Engineer: The target is a dienelactone hydrolase domain-containing protein from Hypocreomycetidae, possibly just one domain of it: MIKIAGKRDAYVATPHKPRKDVGILYIPDVLGIYQNSQLIADQLAANGYHTVIPDLFYGDQLELNIFEGDQIDPSMDPARPNDFDIVDWIQEGRNNAGPQTTETIDPIILDTVRYMKEELGVKMLGAVGYCFGANYVVRHLKNGYIDVGYIAHPSFVQEDELASISGPLSITAAETDLIFPAESRYKSEVILRKIGQPYQIFLFSGVIHGFAVRGDISRKDQKAAKEHAFQQAINWFNTWLV

The starting design is a 68-residue minibinder: MIFVFRLPKGMSVAMILGVPPNEYSPEEREEIDRDLAVKIAKTREEAEEIVKKFREEGYSAEIARNVI

Predicted structure:
Amino acid sequence: MIKIAGKRDAYVATPHKPRKDVGILYIPDVLGIYQNSQLIADQLAANGYHTVIPDLFYGDQLELNIFEGDQIDPSMDPARPNDFDIVDWIQEGRNNAGPQTTETIDPIILDTVRYMKEELGVKMLGAVGYCFGANYVVRHLKNGYIDVGYIAHPSFVQEDELASISGPLSITAAETDLIFPAESRYKSEVILRKIGQPYQIFLFSGVIHGFAVRGDISRKDQKAAKEHAFQQAINWFNTWLV
Amino acid sequence: MIFVFRLPKGMSVAMILGVPPNEYSPEEREEIDRDLAVKIAKTREEAEEIVKKFREEGYSAEIARNVI
Repeated sequence: MIKIAGKRDAYVATPHKPRKDVGILYIPDVLGIYQNSQLIADQLAANGYHTVIPDLFYGDQLELNIFEGDQIDPSMDPARPNDFDIVDWIQEGRNNAGPQTTETIDPIILDTVRYMKEELGVKMLGAVGYCFGANYVVRHLKNGYIDVGYIAHPSFVQEDELASISGPLSITAAETDLIFPAESRYKSEVILRKIGQPYQIFLFSGVIHGFAVRGDISRKDQKAAKEHAFQQAINWFNTWLV
Repeated sequence: MIFVFRLPKGMSVAMILGVPPNEYSPEEREEIDRDLAVKIAKTREEAEEIVKKFREEGYSAEIARNVI
């Protein structure tokens, strides 16, 4: 963990054999910086990409059990009653850490972009975004901030922001996803086709929202989907982040 | 913002969150792929209007609090 701009925690994965002048901004889901996101960042660095995960949530990220796909169980956090609402946490925050709105997240993203360009020497910036983080990849895939984007089981992607991207975008989708259902995937393809930027949309059968980060690797089909989703990100960056 | 989920009739958010798609019959998988949708509302009143519309169209619908 390091401080960005003297004030923001971040996880930095440093490549042993760095690719020249490139890096990857890892925009996390609502679990923030934890074992799974650190391991994915380490794997990106093993492929030569200097990778940075900013702390978007001032240390008040949600706990892992909230996103386990086989249940929502209020007893998982006995200090918090059955009235928890993830949307309230986004809009209003908790624990005096503030909300997770665009107004609070954008400055953190842009500070991290600046750090990577000015302190790490990144000239071409890729980004990965998972779930919550995906919309910020799309939002900033323009104006010289992010140059190449990859998103998986995305949440909150705005159609007007997607329509205005100015770089390559790869989308990895789950067969069943409450937040990115088939209708949203079809609309995304229609929009992307009109823009003329390079794009990919990959659909994985038998998986649900979160599979690219939180898939059950004890099952062969889930493990394969998670690993293939990661390899697709590497192939995408090997092609466009040059 | 408030999420309103459209679901196949007789299905719930909890079922979609808890059951991988390959555990459904082929017919159920097709219904999920066809019928699942999400809308975002600004107010509770708007969300409830969307729920009513989805139910009138023959779907199940839920306003979710602890999803994702």

Where does it sit?

Analyst: Mostly against target loops, including F156, E175 to P181 and S205 to H209, along with D83 to V87 and the helix bearing R185. The structures and every change in binding discussed here are computed predictions, unconfirmed by measurement.

Engineer: Each round is compared with the baseline, the best design so far. What does D33E/R65K do?

Analyst: Predicted affinity rises, and this becomes the baseline. In the binder's helix, the longer E33 keeps the salt bridge to target R185 and also reaches A182 and hydrogen-bonds to Y186. Loop residue K65 touches target D85 without arginine's salt bridge. The glutamate's reach may explain the gain, but neither replacement is tested alone.

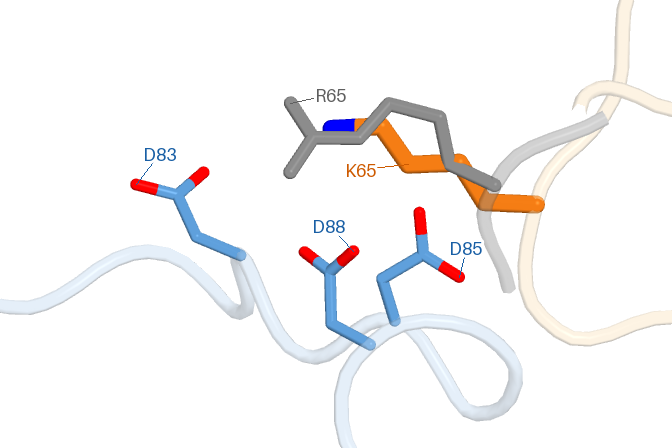
R65K beside target D83, D85 and D88, with the old side chain gray, the new one orange and target residues blue. Here and below, any dashes link polar atoms that lie close in one sampled model; the discussion ignores those that don't recur across predictions.

Engineer: And I16E/P20W?

Analyst: Predicted affinity falls sharply. Binder E16 loses target T176 and puts a charge against nonpolar L178. W20 presses against target I208, R219 and Q222, which proline only grazes. Either the charge or the bulk could be responsible.

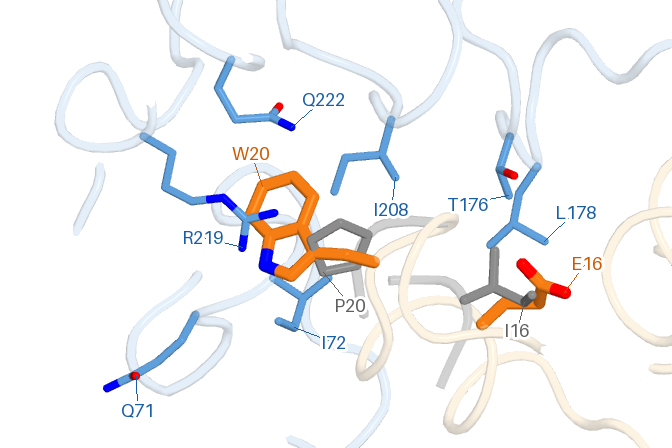
I16E/P20W with target T176, L178, I208, R219 and Q222.

Engineer: What about M15Q/N22F, both in a binder loop?

Analyst: Predicted affinity falls. Position 15 has no lasting target contact either way. F22 adds contact with target S205 but cannot make asparagine's hydrogen bond to D221, a plausible cost.

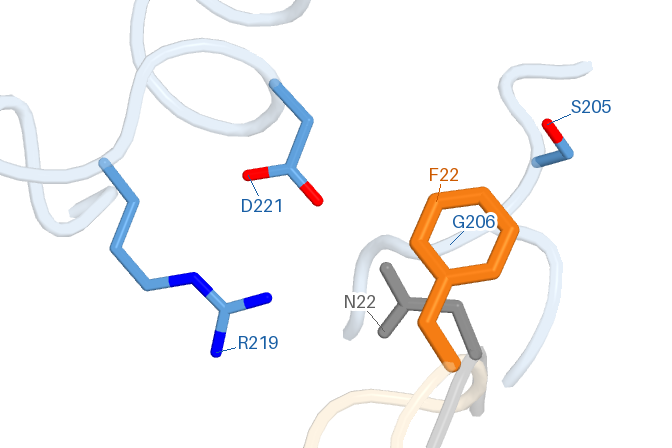
N22F near target S205, G206 and D221.

Engineer: How does F5I/A37D, in the binder's strands, fare?

Analyst: Predicted affinity holds about steady, so the baseline stays. The smaller I5 keeps target L178 and gives up I179, which binder F3 and V38 pick up. D37, like alanine, only skims target P181 and E183.

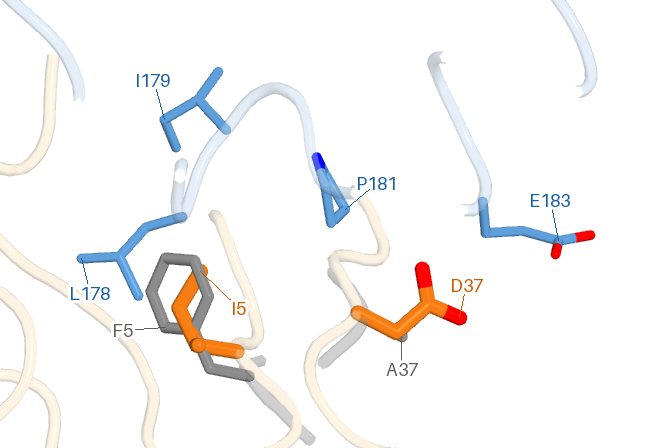
F5I/A37D with target L178, I179, P181 and E183.

Engineer: What happens with M1I/P21K?

Analyst: There is a large fall in predicted affinity, and the binder moves. At the binder's tip, I1 keeps target F156 but loses V87 and a backbone hydrogen bond to Q91. Loop residue P21 nestles among target E175, T176, G206 and V207, whereas lysine retains only E175.

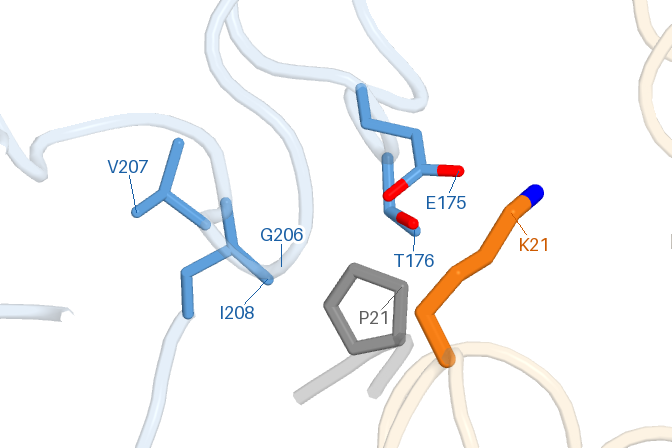
P21K beside target E175, T176, G206 and V207.

Engineer: And F3I by itself?

Analyst: Predicted affinity rises, giving a new baseline. On the binder's first strand, isoleucine keeps target V87 and F156 and adds I179, which binder V38 now touches too. A compact, branched side chain seems to fit this hydrophobic patch better than a ring.

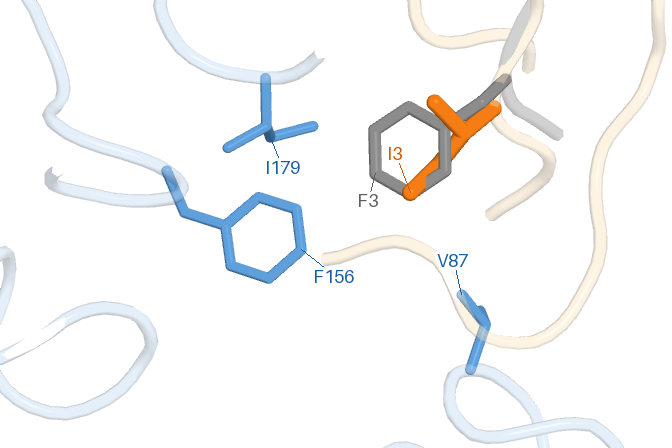
F3I among target V87, F156 and I179.

Engineer: What does F5I/I16L do?

Analyst: Predicted affinity rises, and both replacements are carried forward. I5 again lets go of target I179, while L16 rests against L178 as isoleucine does. Binder I68 gains a backbone hydrogen bond to target H209, though binder K39 nears the like-charged K187. These contacts don't settle which replacement helps.

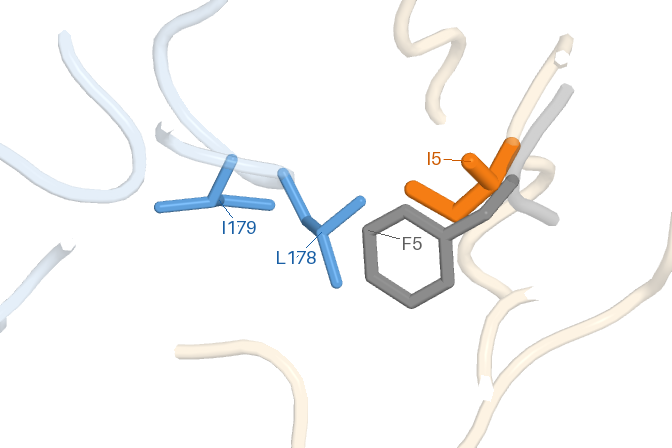
F5I next to target L178 and I179.

Engineer: And L16F?

Analyst: Predicted affinity falls. The ring touches target T176 as well as L178, but the binder repositions, and its M1 and I3 lose target V87. Extra bulk here may disturb the fit elsewhere.

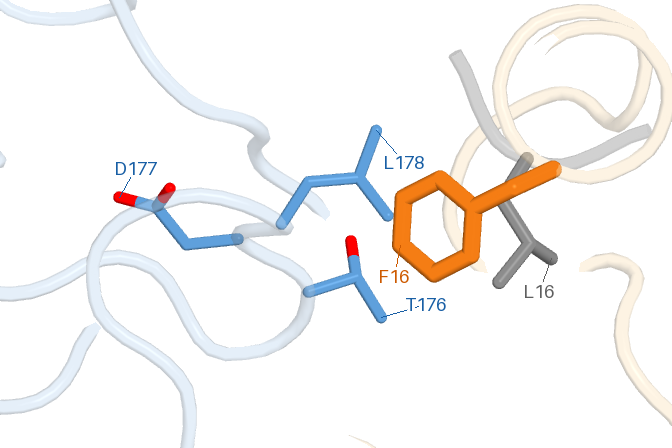
L16F near target T176, D177 and L178.

Engineer: How about P21Y/A37R?

Analyst: That lowers predicted affinity. Binder Y21 makes a backbone hydrogen bond to target T176 but leaves G206 and V207, while R37 reaches target E183. The binder settles differently, with M1 and I3 off target V87 and I5 off L178.

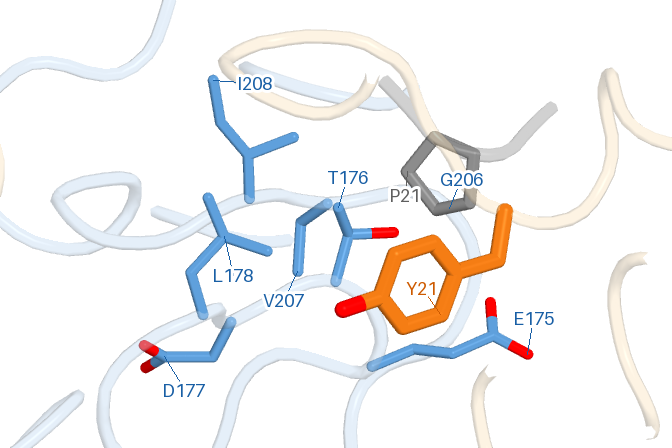
P21Y with target E175, T176, G206 and V207.

Engineer: What of P21D/K65R?

Analyst: Predicted affinity falls. Binder D21 hydrogen-bonds to target T176, but it loses G206 and V207 and sits near negative E175. R65 regains the salt bridge to target D85, apparently too little to compensate.

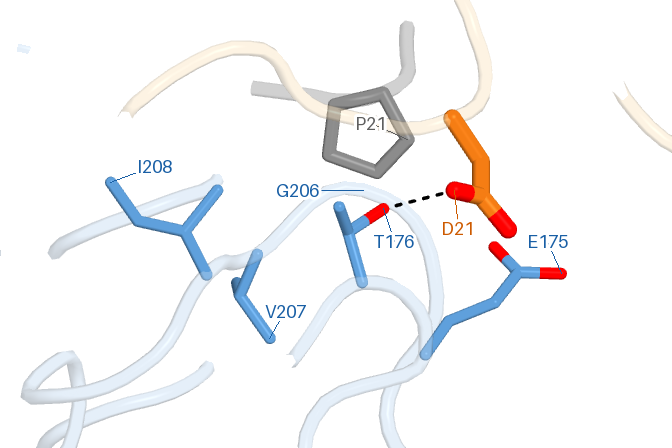
P21D beside target E175, T176, G206 and V207.

Engineer: And L36M/N66S, in separate binder loops?

Analyst: The pair brings a fall in predicted affinity. M36 covers target L178 and P181 just as leucine does. The shorter S66 loses asparagine's hydrogen bonds to the backbone of target F84 and I86, which looks the likelier cause.

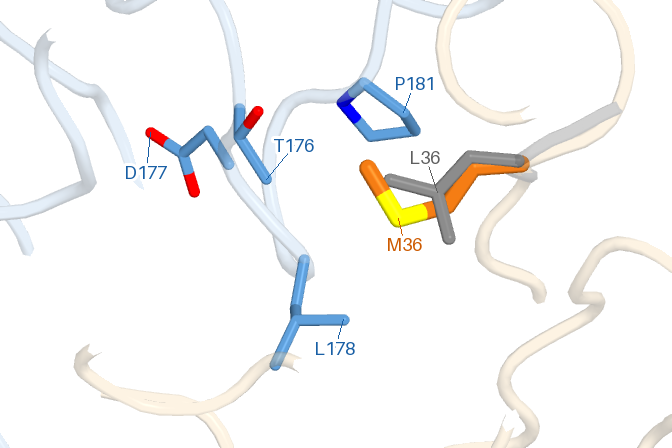
L36M against target L178 and P181.

Engineer: What does L17I do?

Analyst: Predicted affinity is essentially unchanged, and leucine stays. Both isomers lie against target L178 from the binder's loop. Binder I68 loses its hydrogen bond to target H209 without evident cost.

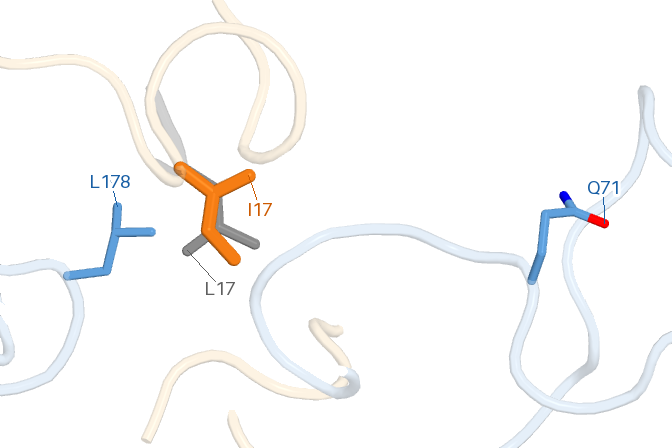
L17I with target Q71 and L178.

Engineer: And A37R alone?

Analyst: Predicted affinity stays level, so it isn't kept. Binder R37 forms a salt bridge with target E183, but at the interface's edge, water may compete well for both charges. This also points toward P21Y in the earlier pairing.

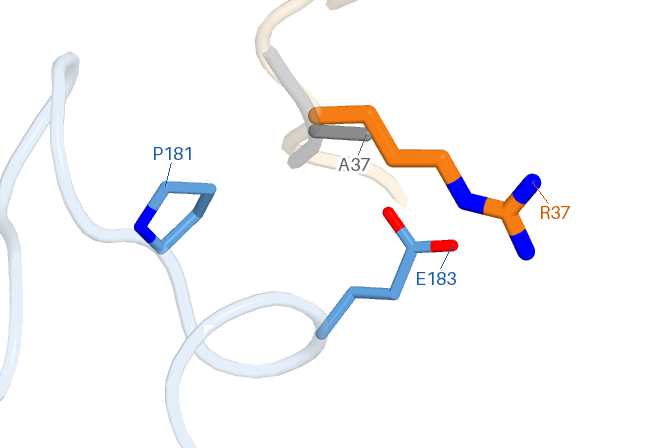
A37R near target P181 and E183.

Engineer: How does L17Q/K65R turn out?

Analyst: Predicted affinity hardly moves, and the baseline stands. Binder Q17 still touches target L178, and R65 forms a salt bridge to target D85. Unless their effects cancel, both replacements are tolerated.

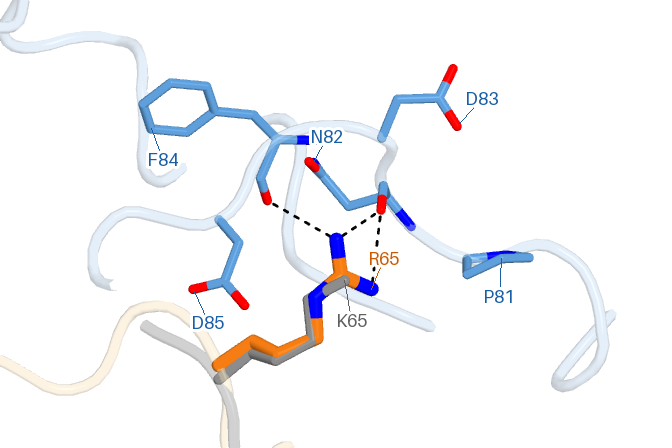
K65R beside target D83, F84 and D85.

Engineer: What about L16Q/I32V?

Analyst: Predicted affinity falls. Binder Q16 stays against target L178, but its neighbor L17 comes away, and M1 and I3 lose target V87. Helix position 32 only brushes target T176 either way, so I suspect the polar glutamine.

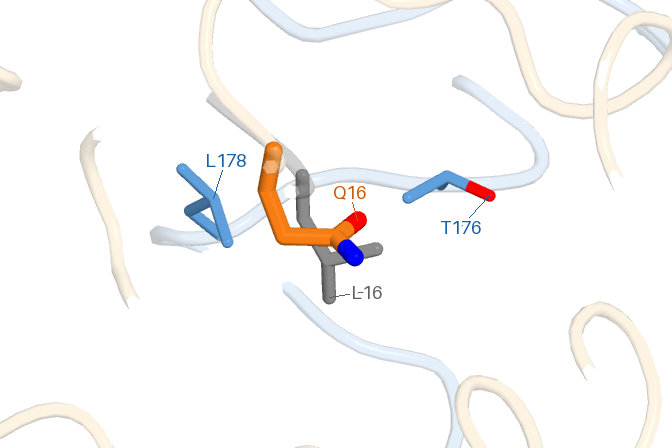
L16Q with target T176 and L178.

Engineer: And V13Y/L17W?

Analyst: Here predicted affinity falls. In the binder's loop, Y13 gains a firmer contact with target L178, and W17 reaches H209 as well as L178. Yet binder M1 and I3 slip off target V87, suggesting that the rings disturb the seating.

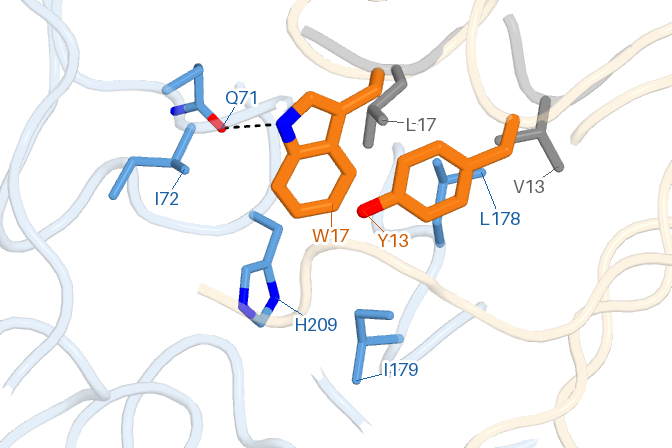
V13Y/L17W around target L178, I179 and H209.

Engineer: What does P21F/K65Y do?

Analyst: Predicted affinity falls steeply. Binder F21 keeps target E175 and a backbone link to T176, but loses G206 and V207. Y65 stays beside target D85, now without a complementary charge, and drops the hydrogen bond to D83. Either could contribute.

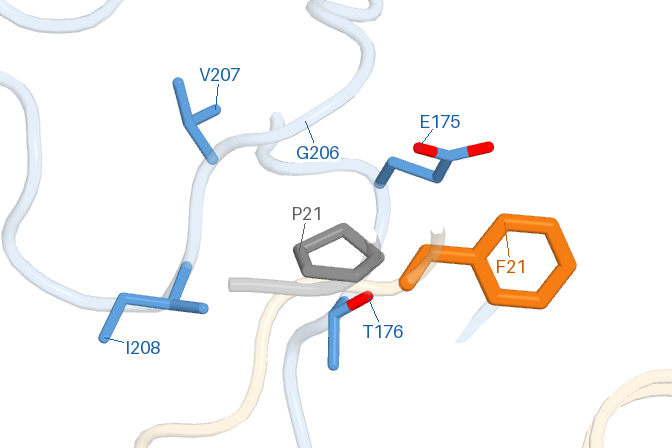
P21F near target E175, T176, G206 and V207.

Engineer: And P21R/K65D?

Analyst: Predicted affinity falls a long way, and the binder shifts. Its R21 forms a salt bridge with target E175 but abandons proline's other contacts. D65 places a negative charge beside target D85, where repulsion is likely.

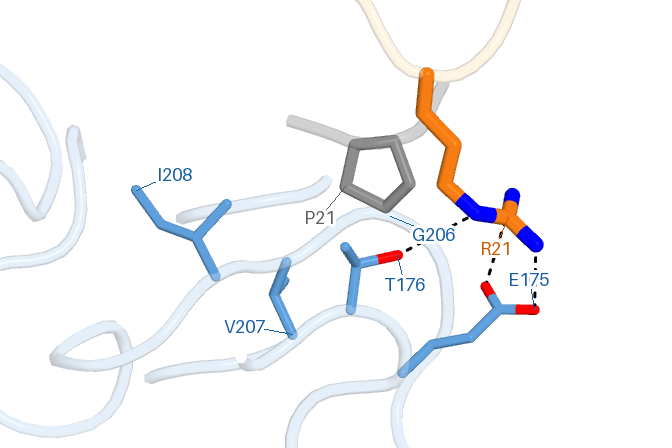
P21R with target E175, T176, G206 and V207.

Engineer: Which design is best overall?

Analyst: The one carrying F3I/F5I/I16L/D33E/R65K. Its predicted affinity is far above the start's, and its interface is modelled with confidence: MIIVIRLPKGMSVAMLLGVPPNEYSPEEREEIERDLAVKIAKTREEAEEIVKKFREEGYSAEIAKNVI

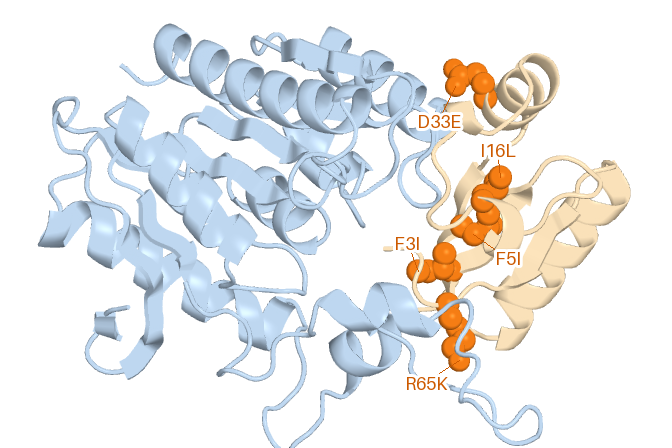
The final complex, with the target pale blue, the binder pale orange and side chains that differ from the start as orange spheres.

Engineer: So what does this target want from a binder?

Analyst: The predictions favor aliphatic side chains on its hydrophobic patches. Binder M1 and I3 cover target V87 and F156, with I3 reaching I179. Binder I5, L16, L17 and L36 surround target L178, though position 17 appears to tolerate glutamine.

They also favor proline at binder position 21. Every replacement there loses target G206 and V207 and accompanies lower predicted affinity, although each comes with a second change.

Around these, the favored design has binder E33 facing target R185 and Y186, N22 hydrogen-bonding to D221, N66 holding the backbone of F84 and I86, and a positive residue at 65 beside D85. It keeps the salt bridges from binder E23 and R29 to target R219 and E175, which no round tests.

The predictions argue against a ring at binder position 16 and, less directly, against polar residues there, rings at 13, 17 and 20, or an acid at 65. Added contacts are a poor guide when the binder's tip loses its seat on target V87.